Mutating a nanobody against a DJ-1/PfpI family protein

Target, a DJ-1/PfpI family protein from Brachyspira intermedia (possibly a single domain of it): MIKYFVDNNLTIGAICHGQQTLISAKVLEGKDATCYIGIRDDLMNAKANYKDEKVVVCGNIITSRCPDDLPYFAKEIIKKLK

Starting binder, a 125-residue nanobody: QVQLVESGGGSVQAGGSLRLSCAASGNIEGPLILGWFRQGPGKEREGVASIIIAFDYPYYTDSVKGRFTISQDNAKNTIYLQMNSLKPEDTAMYFCAGVEFEMTDGIFILLRPYWGRGTQVTVSS

Structure prediction before any mutation:
Amino acid sequence: MIKYFVDNNLTIGAICHGQQTLISAKVLEGKDATCYIGIRDDLMNAKANYKDEKVVVCGNIITSRCPDDLPYFAKEIIKKLK
Amino acid sequence: QVQLVESGGGSVQAGGSLRLSCAASGNIEGPLILGWFRQGPGKEREGVASIIIAFDYPYYTDSVKGRFTISQDNAKNTIYLQMNSLKPEDTAMYFCAGVEFEMTDGIFILLRPYWGRGTQVTVSS
Repeated sequence: MIKYFVDNNLTIGAICHGQQTLISAKVLEGKDATCYIGIRDDLMNAKANYKDEKVVVCGNIITSRCPDDLPYFAKEIIKKLK
Repeated sequence: QVQLVESGGGSVQAGGSLRLSCAASGNIEGPLILGWFRQGPGKEREGVASIIIAFDYPYYTDSVKGRFTISQDNAKNTIYLQMNSLKPEDTAMYFCAGVEFEMTDGIFILLRPYWGRGTQVTVSS
């Protein structure tokens, strides 16, 4: 369950429309995020701080807009390795 | 558990080339993101290049773009880093790193991170 991962500070990524699942889990309020442009209003209605960037990192939540952004998404995921 | 084994490091003159390999083995539960990090003398560890094995979407840091090429062999869960036009500032310990993930409905859940032991690359003037 997505909420379990967020509550335990486990890293979660979402790309494109996957952010709709994060919106449904109610984990984005007050958090910086990006998404596919077609669901931007949904993200904003969930009270997330929308950023139009290739990848947005907010704590343990990493989001990207589209498949063209996957290289930047993957780079940030690997950077979470400590 | 997954193990990452690097090979291919060594010493070369500036302008030369080296090819690094990183093979992932063990109990791999899901797809992998693999990448190369490096740590030069007195510097913080930095990401160099990465790839999502299933999607072949490479990323490069600006300082190596155009000179380094990451590639993969999906059948062997192996990535390679072809390093051309090497410069003394590329001298570093190069680490392979990876993370297994699960993907469902556009959500990526990180399962387990892994690090290799590193391989030294030295570029002389």

The site on the target is largely hydrophobic. It comprises a strand from Ile12 to Ile15, the loop residues just before it, and helical surfaces around Phe5, around Thr21 and from Leu70 to Leu81. In the starting complex, the binder's CDR3 runs along the strand, with backbone hydrogen bonds from Gly106 to target Ile15 and from Phe108 to target Gly13. CDR1, CDR2 and the framework residues Phe37 and Trp115 cover the target's Leu70–Leu81 stretch.

All structures and binding effects here are model predictions, and experiments might show otherwise. Each step mutates the best design so far, called the parent sequence, and is compared with it. Residues are numbered sequentially along each chain, without an antibody numbering scheme, and every mutation is in the binder.

Step 1. Scored isoleucine 33 to tyrosine in CDR1, with leucine 110 to histidine in CDR3. Verdict: a predicted loss. In the parent, Ile33 lies against target Ala74, Ile77 and Ile78, and Leu110 against target Thr11 and Ile77. The variant cannot be placed reliably on the target. Rings with polar groups may fit these spots poorly, but either mutation could be responsible. Neither is kept.

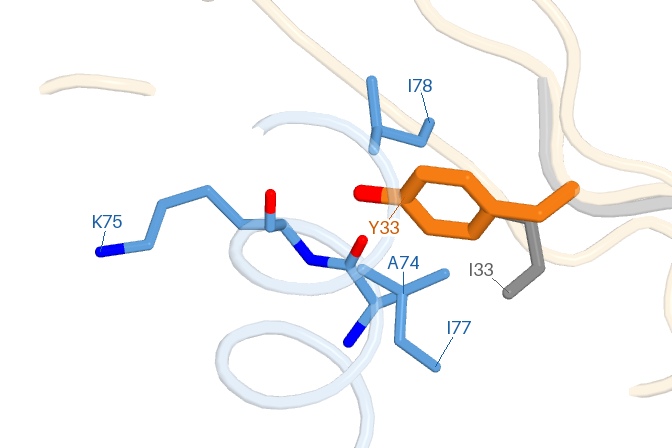
Isoleucine 33 to tyrosine, laid onto the parent's pose near target Ala74, Ile77 and Ile78, with the old side chain gray, the new one orange and target residues blue. The close-ups each come from a single predicted structure, whose polar contacts are dashed; the text follows the consensus of the predictions, so the two can differ.

Step 2. Isoleucine 33 to glutamate, together with phenylalanine 108 to tyrosine, is predicted to strengthen binding. Glu33 makes no lasting contact with the target. Tyr108 retains the backbone hydrogen bond and packing at target Gly13, but trades target Ile15 and Phe73 for Ile77. The pose shifts: binder Phe55 takes over target Ile15 and Phe73, and binder Tyr57 reaches target Ala74, while binder Ile52 leaves target Leu70 and binder Pro113 leaves target Leu81. The gain may come from this redistribution of aromatic packing. Both mutations enter the parent sequence.

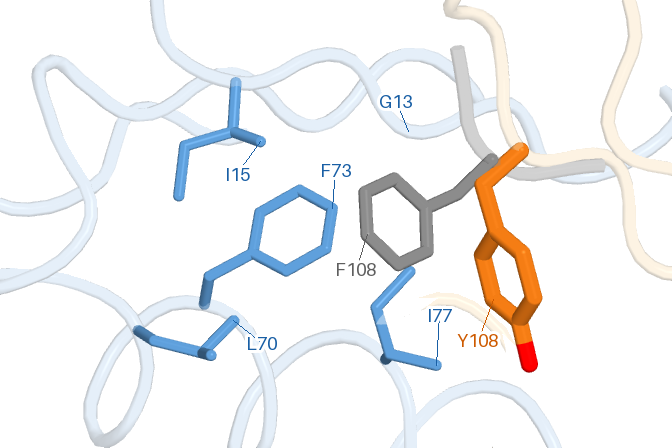
Phenylalanine 108 to tyrosine, with target Gly13, Ile15, Phe73 and Ile77.

Step 3. The variant with isoleucine 52 to leucine and isoleucine 107 to valine is expected to gain a great deal of affinity. In CDR2, Leu52 rests on target Ala74 as Ile52 did. In CDR3, Val107 still touches target Ile2, Thr21 and Leu22 but gives up Gly18, and binder Leu110 parts from target Ile77. Subtly different hydrophobic shapes may seat better, although the contacts do not explain so large a gain. Both mutations are carried forward.

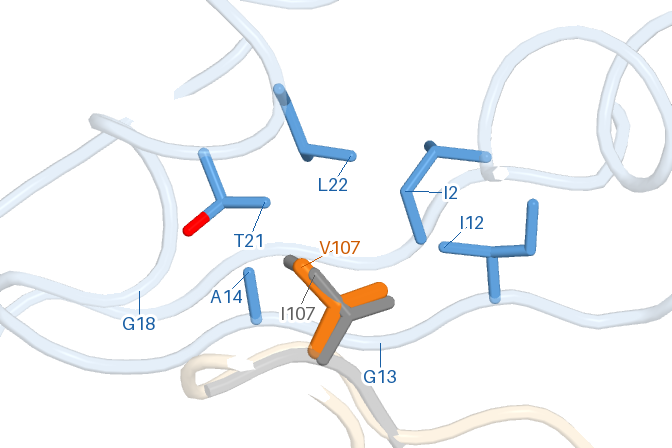
Isoleucine 107 to valine, among target Ile2, Gly18, Thr21 and Leu22.

Step 4. Bearing tyrosine 57 to alanine, the binder is predicted to bind much less strongly. The CDR2 ring spans target Leu70, Pro71 and Ala74, whereas alanine only grazes Leu70. Binder Leu110 regains target Ile77, without making up the difference. This helical patch appears to need a broad side chain over it, and Tyr57 stays.

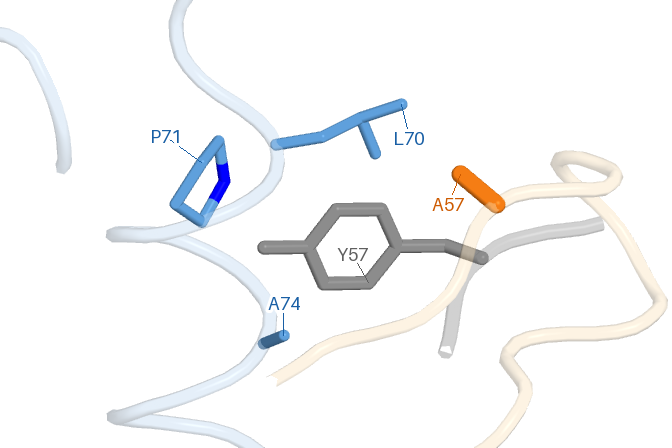
Tyrosine 57 to alanine, facing target Leu70, Pro71 and Ala74.

Step 5. Scored isoleucine 109 to valine. Verdict: neutral in the prediction. Both side chains sit against target Phe5 and Leu10, and binder Glu102 now also settles on target Phe5. The extra carbon of isoleucine seems dispensable at this CDR3 position. With no clear gain, the parent sequence keeps Ile109.

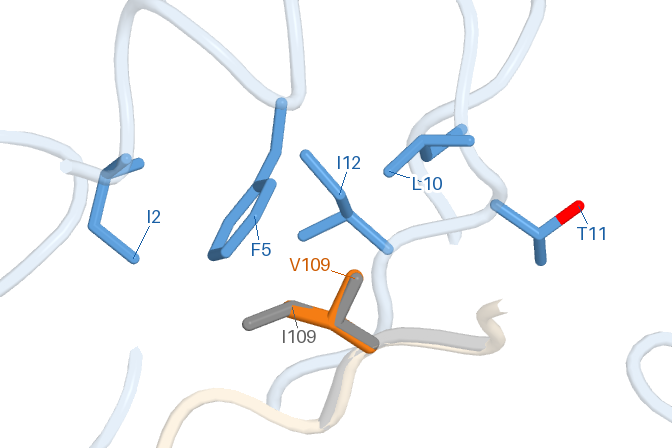
Isoleucine 109 to valine, beside target Phe5 and Leu10.

Step 6. Valine 99 to aspartate, combined with leucine 111 to threonine, greatly weakens predicted binding. Val99 touches target Leu81, a contact that aspartate does not sustain. Leu111 brushes target Phe5 and Leu10, and threonine brushes only Leu10. Binder Tyr108 also loses its packing against target Gly13. Both CDR3 mutations put polar groups beside nonpolar target residues, a plausible cost that cannot be divided between them. Both are dropped.

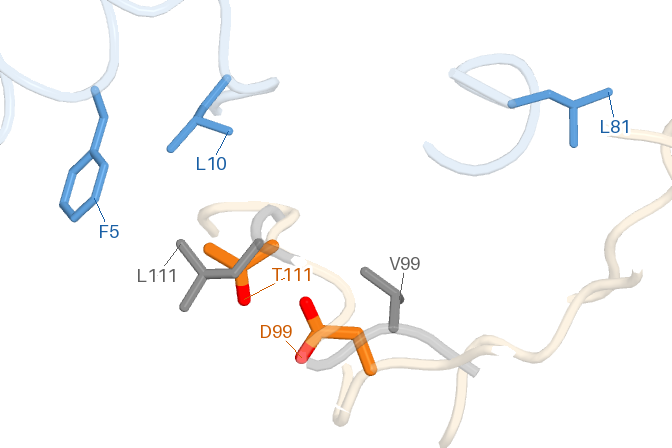
Valine 99 to aspartate and leucine 111 to threonine, with target Phe5, Leu10 and Leu81.

Step 7. The tyrosine 59 to aspartate variant is expected to lose much of its affinity. Tyr59, in CDR2, covers target Ala74, Lys75 and Ile78, and without it no dependable pose emerges. An acid might seem a good partner for the lysine, but the ring's fit against the helix probably matters more than charge. Tyr59 remains.

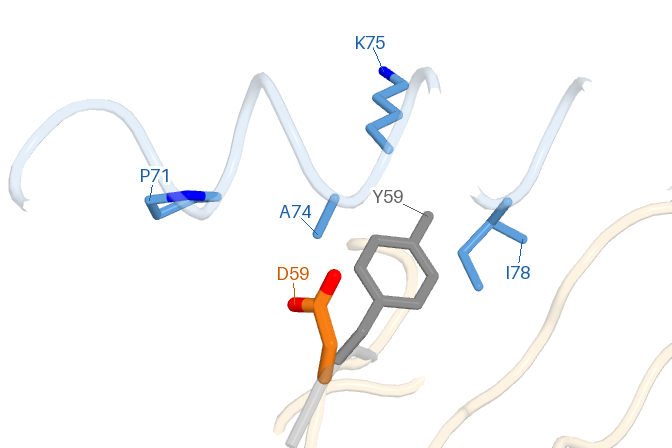
Tyrosine 59 to aspartate, laid onto the parent's pose near target Ala74, Lys75 and Ile78.

Step 8. Bearing tyrosine 59 to tryptophan and leucine 110 to threonine, the binder is modelled as binding far less strongly. Trp59 retains only target Lys75, losing Ala74 and Ile78. Leu110 both packs against target Thr11 and forms a backbone hydrogen bond with it, while Thr110 holds no stable contact. Binder Tyr108 again loses its packing on target Gly13. The helix and the strand region both seem less well held, so either mutation could account for the loss. Neither is retained.

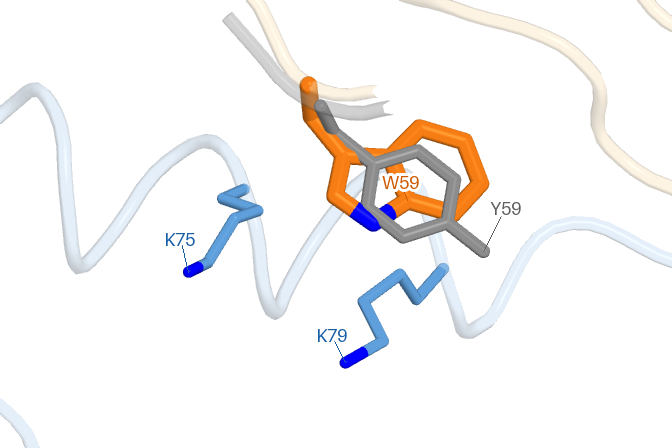
Tyrosine 59 to tryptophan, with the old binder laid onto the new pose beside target Lys75 and Lys79.

Step 9. Scored valine 107 to isoleucine, with leucine 110 to isoleucine. Verdict: a computed loss. Ile107 recovers target Gly18, and Ile110 preserves the hydrogen bond and packing at target Thr11 while adding Leu81. The added contacts therefore do not explain the outcome. It is consistent with valine having helped in step 3, but the change at 110 prevents a firm conclusion. The parent sequence stands.

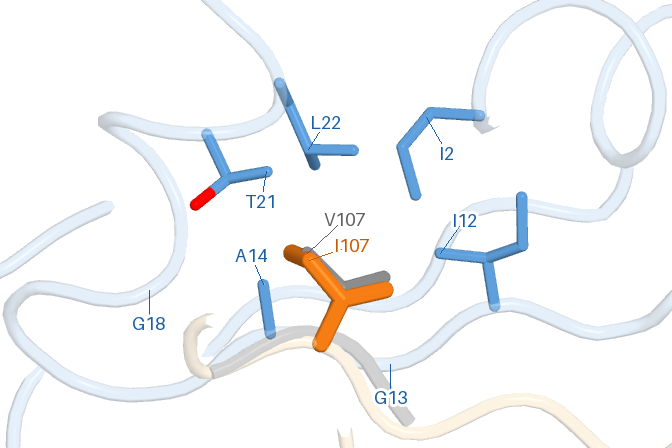
Valine 107 to isoleucine, among target Ile2, Gly18, Thr21 and Leu22.

Step 10. Leucine 52 to valine is predicted to weaken binding sharply. Leucine packs against target Ala74, which the shorter valine scarcely reaches, and binder Leu110 returns to target Ile77. Since the target's alanine protrudes so little, the binder probably has to supply the length that closes the gap. Leu52 is kept.

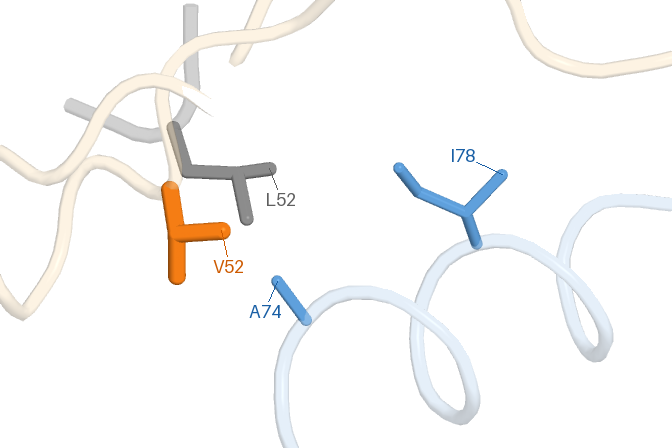
Leucine 52 to valine, opposite target Ala74 and Ile78.

Step 11. The variant with leucine 52 to alanine and glycine 106 to leucine is expected to lose affinity heavily. Ala52 hardly touches target Ala74. Gly106 only skims target Gly13, Ala14 and Gly18, whereas Leu106 packs against target Ile15 and makes a backbone hydrogen bond to it. Binder Val107 gains target Gly18, and binder Leu110 gains target Ile77. CDR2 loosens, however: Phe55 loses target Phe73, and Tyr57 loses target Leu70 and Ala74. Shortening residue 52 could suffice, as step 10 suggests, so the effect of Leu106 is unresolved. Both mutations are discarded.

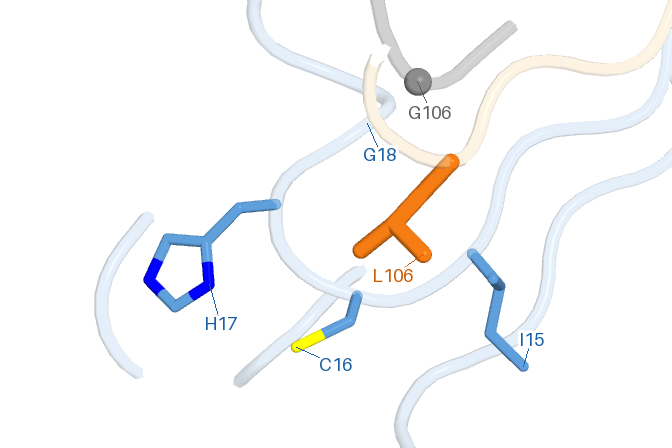
Glycine 106 to leucine, near target Ile15, Cys16, His17 and Gly18.

Step 12. Bearing glycine 106 to glutamate and tyrosine 108 to glutamate, the binder is predicted to bind far less strongly. Its placement becomes uncertain, so new contacts cannot be read. In the parent, both positions face the target strand, with Tyr108 hydrogen-bonded through its backbone to target Gly13 and packed against Gly13 and Ile77. Burying acids on this nonpolar surface is probably costly, as is removing the ring. The parent sequence is unchanged.

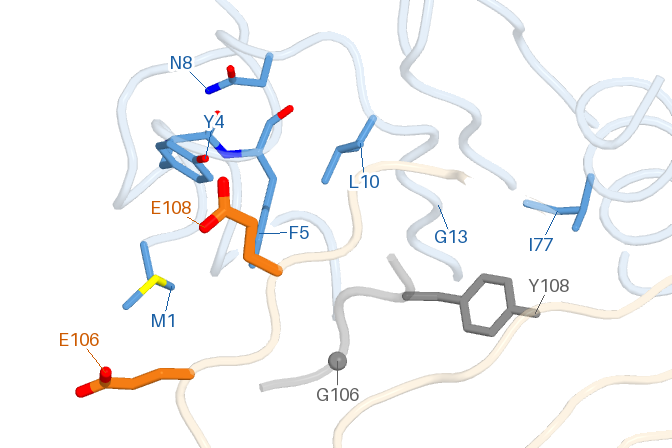
Glycine 106 to glutamate and tyrosine 108 to glutamate, laid onto the parent's pose, with target residues including Phe5, Leu10, Gly13 and Ile77.

Step 13. Scored tyrosine 57 to alanine, with aspartate 105 to glutamate. Verdict: a large predicted loss. Glu105, in CDR3, preserves the aspartate's packing and backbone hydrogen bond at target Thr21. Ala57 holds only target Leu70. Binder Phe55 loses target Phe73 to binder Leu52, and binder Tyr108 loses target Ile77 to binder Leu110. Ala57 alone is already very costly in step 4, so this says little about Glu105 except that it offers no rescue. Neither is adopted.

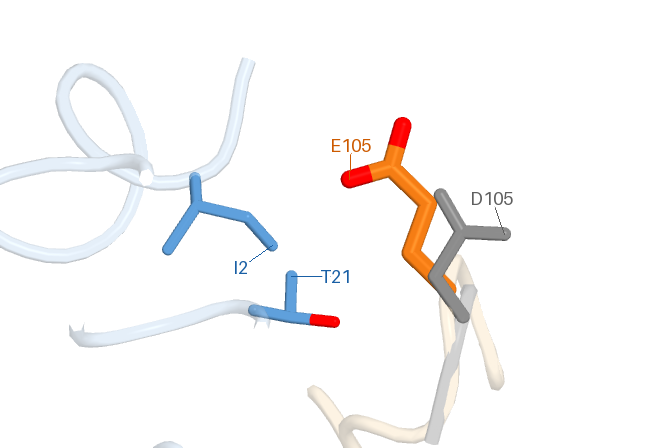
Aspartate 105 to glutamate, beside target Ile2 and Thr21.

Step 14. Leucine 110 to tyrosine greatly weakens modelled binding. Tyr110 maintains the hydrogen bond and packing at target Thr11 and extends to Ile77 and Leu81, but binder Tyr108 loses target Ile77. The two rings may compete for the same space. Histidine, threonine and isoleucine here also appear only in variants predicted to be weaker, though always alongside another mutation. Leu110 stays.

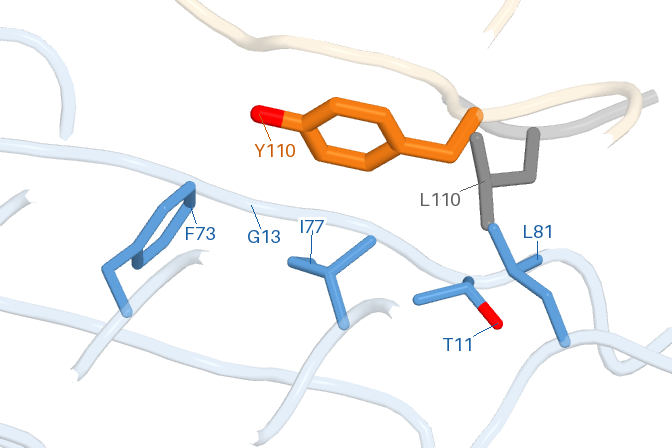
Leucine 110 to tyrosine, with target Thr11, Ile77 and Leu81.

Step 15. The glutamate 102 to glycine variant is expected to lose a great deal of affinity. Glu102 makes only glancing contact with target Phe5, and glycine makes none that persists. So small a change at the interface hardly explains the result; glycine may instead leave CDR3 too flexible. The parent sequence retains Glu102.

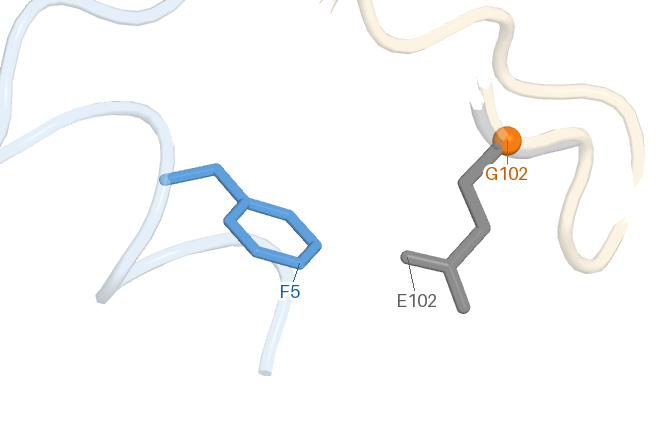
Glutamate 102 to glycine, near target Phe5.

Step 16. Bearing leucine 52 to valine and tyrosine 108 to histidine, the binder is computed to bind much less strongly. No trustworthy pose is found, leaving the parent's contacts from Leu52 to target Ala74 and from Tyr108 to target Gly13 and Ile77 in doubt. Val52 alone is costly in step 10, yet still gives a pose, so the smaller, more polar histidine may add to the damage. Both are set aside.

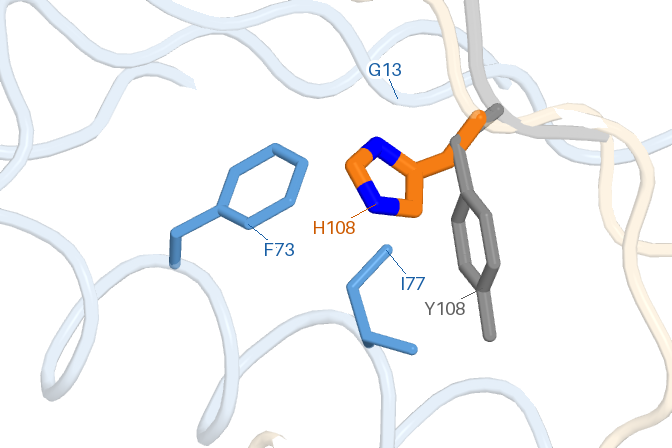
Tyrosine 108 to histidine, with target Gly13, Phe73 and Ile77.

Step 17. Scored proline 58 to threonine. Verdict: a predicted gain. Neither residue has a stable contact with the target, so the contacts offer no explanation. Position 58 lies between binder Tyr57 and Tyr59, and releasing proline's backbone constraint may help those rings settle on the target helix. Thr58 joins the parent sequence.

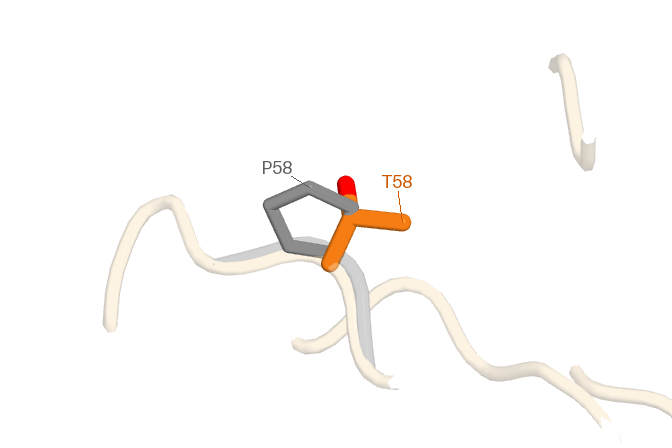
Proline 58 to threonine, with no target residue close enough to be drawn.

The best design overall comes from step 17 and carries Glu33, Leu52, Thr58, Val107 and Tyr108. Its predicted binding is far better than that of the starting nanobody, and its interface is modelled with confidence.

Final sequence: QVQLVESGGGSVQAGGSLRLSCAASGNIEGPLELGWFRQGPGKEREGVASILIAFDYTYYTDSVKGRFTISQDNAKNTIYLQMNSLKPEDTAMYFCAGVEFEMTDGVYILLRPYWGRGTQVTVSS

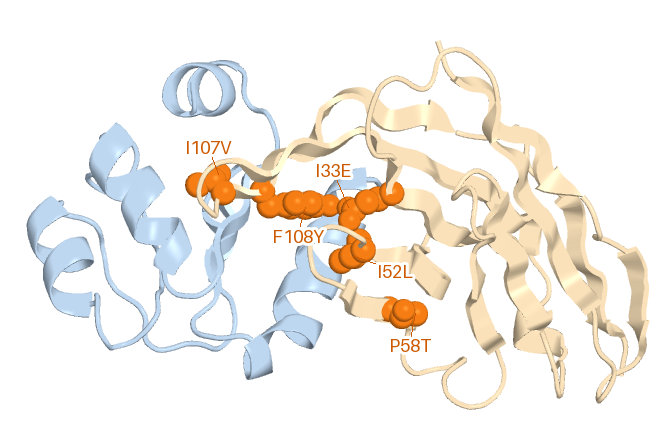
The whole final complex, with the target pale blue, the binder pale orange and the side chains that differ from the start as orange spheres.

Against this target, the predictions favor close hydrophobic fit in two regions. On the target's Leu70–Leu81 stretch, they favor tyrosines at binder positions 57 and 59 and leucine at 52 to reach target Ala74, with threonine preferred over proline at 58. Binder Phe55 bridges target Ile15, Leu70 and Phe73, while binder Phe37, Ser50, Val99 and Trp115 cover the end of the stretch around target Ile78 and Leu81.

Along the target strand, they favor a CDR3 anchored by backbone hydrogen bonds from Asp105, Tyr108 and Leu110 to target Thr21, Gly13 and Thr11, respectively. The best combination has a compact valine at 107, an aromatic ring at 108, isoleucine or valine at 109 and leucine at 110.

The predictions argue against shortening binder residues 52 or 57, aspartate at 59, tyrosine at 110 and glycine at 102. Paired mutations also caution against acids at 99, 106 and 108. Extra contacts alone are a poor guide, since several variants that add them are predicted to bind more weakly.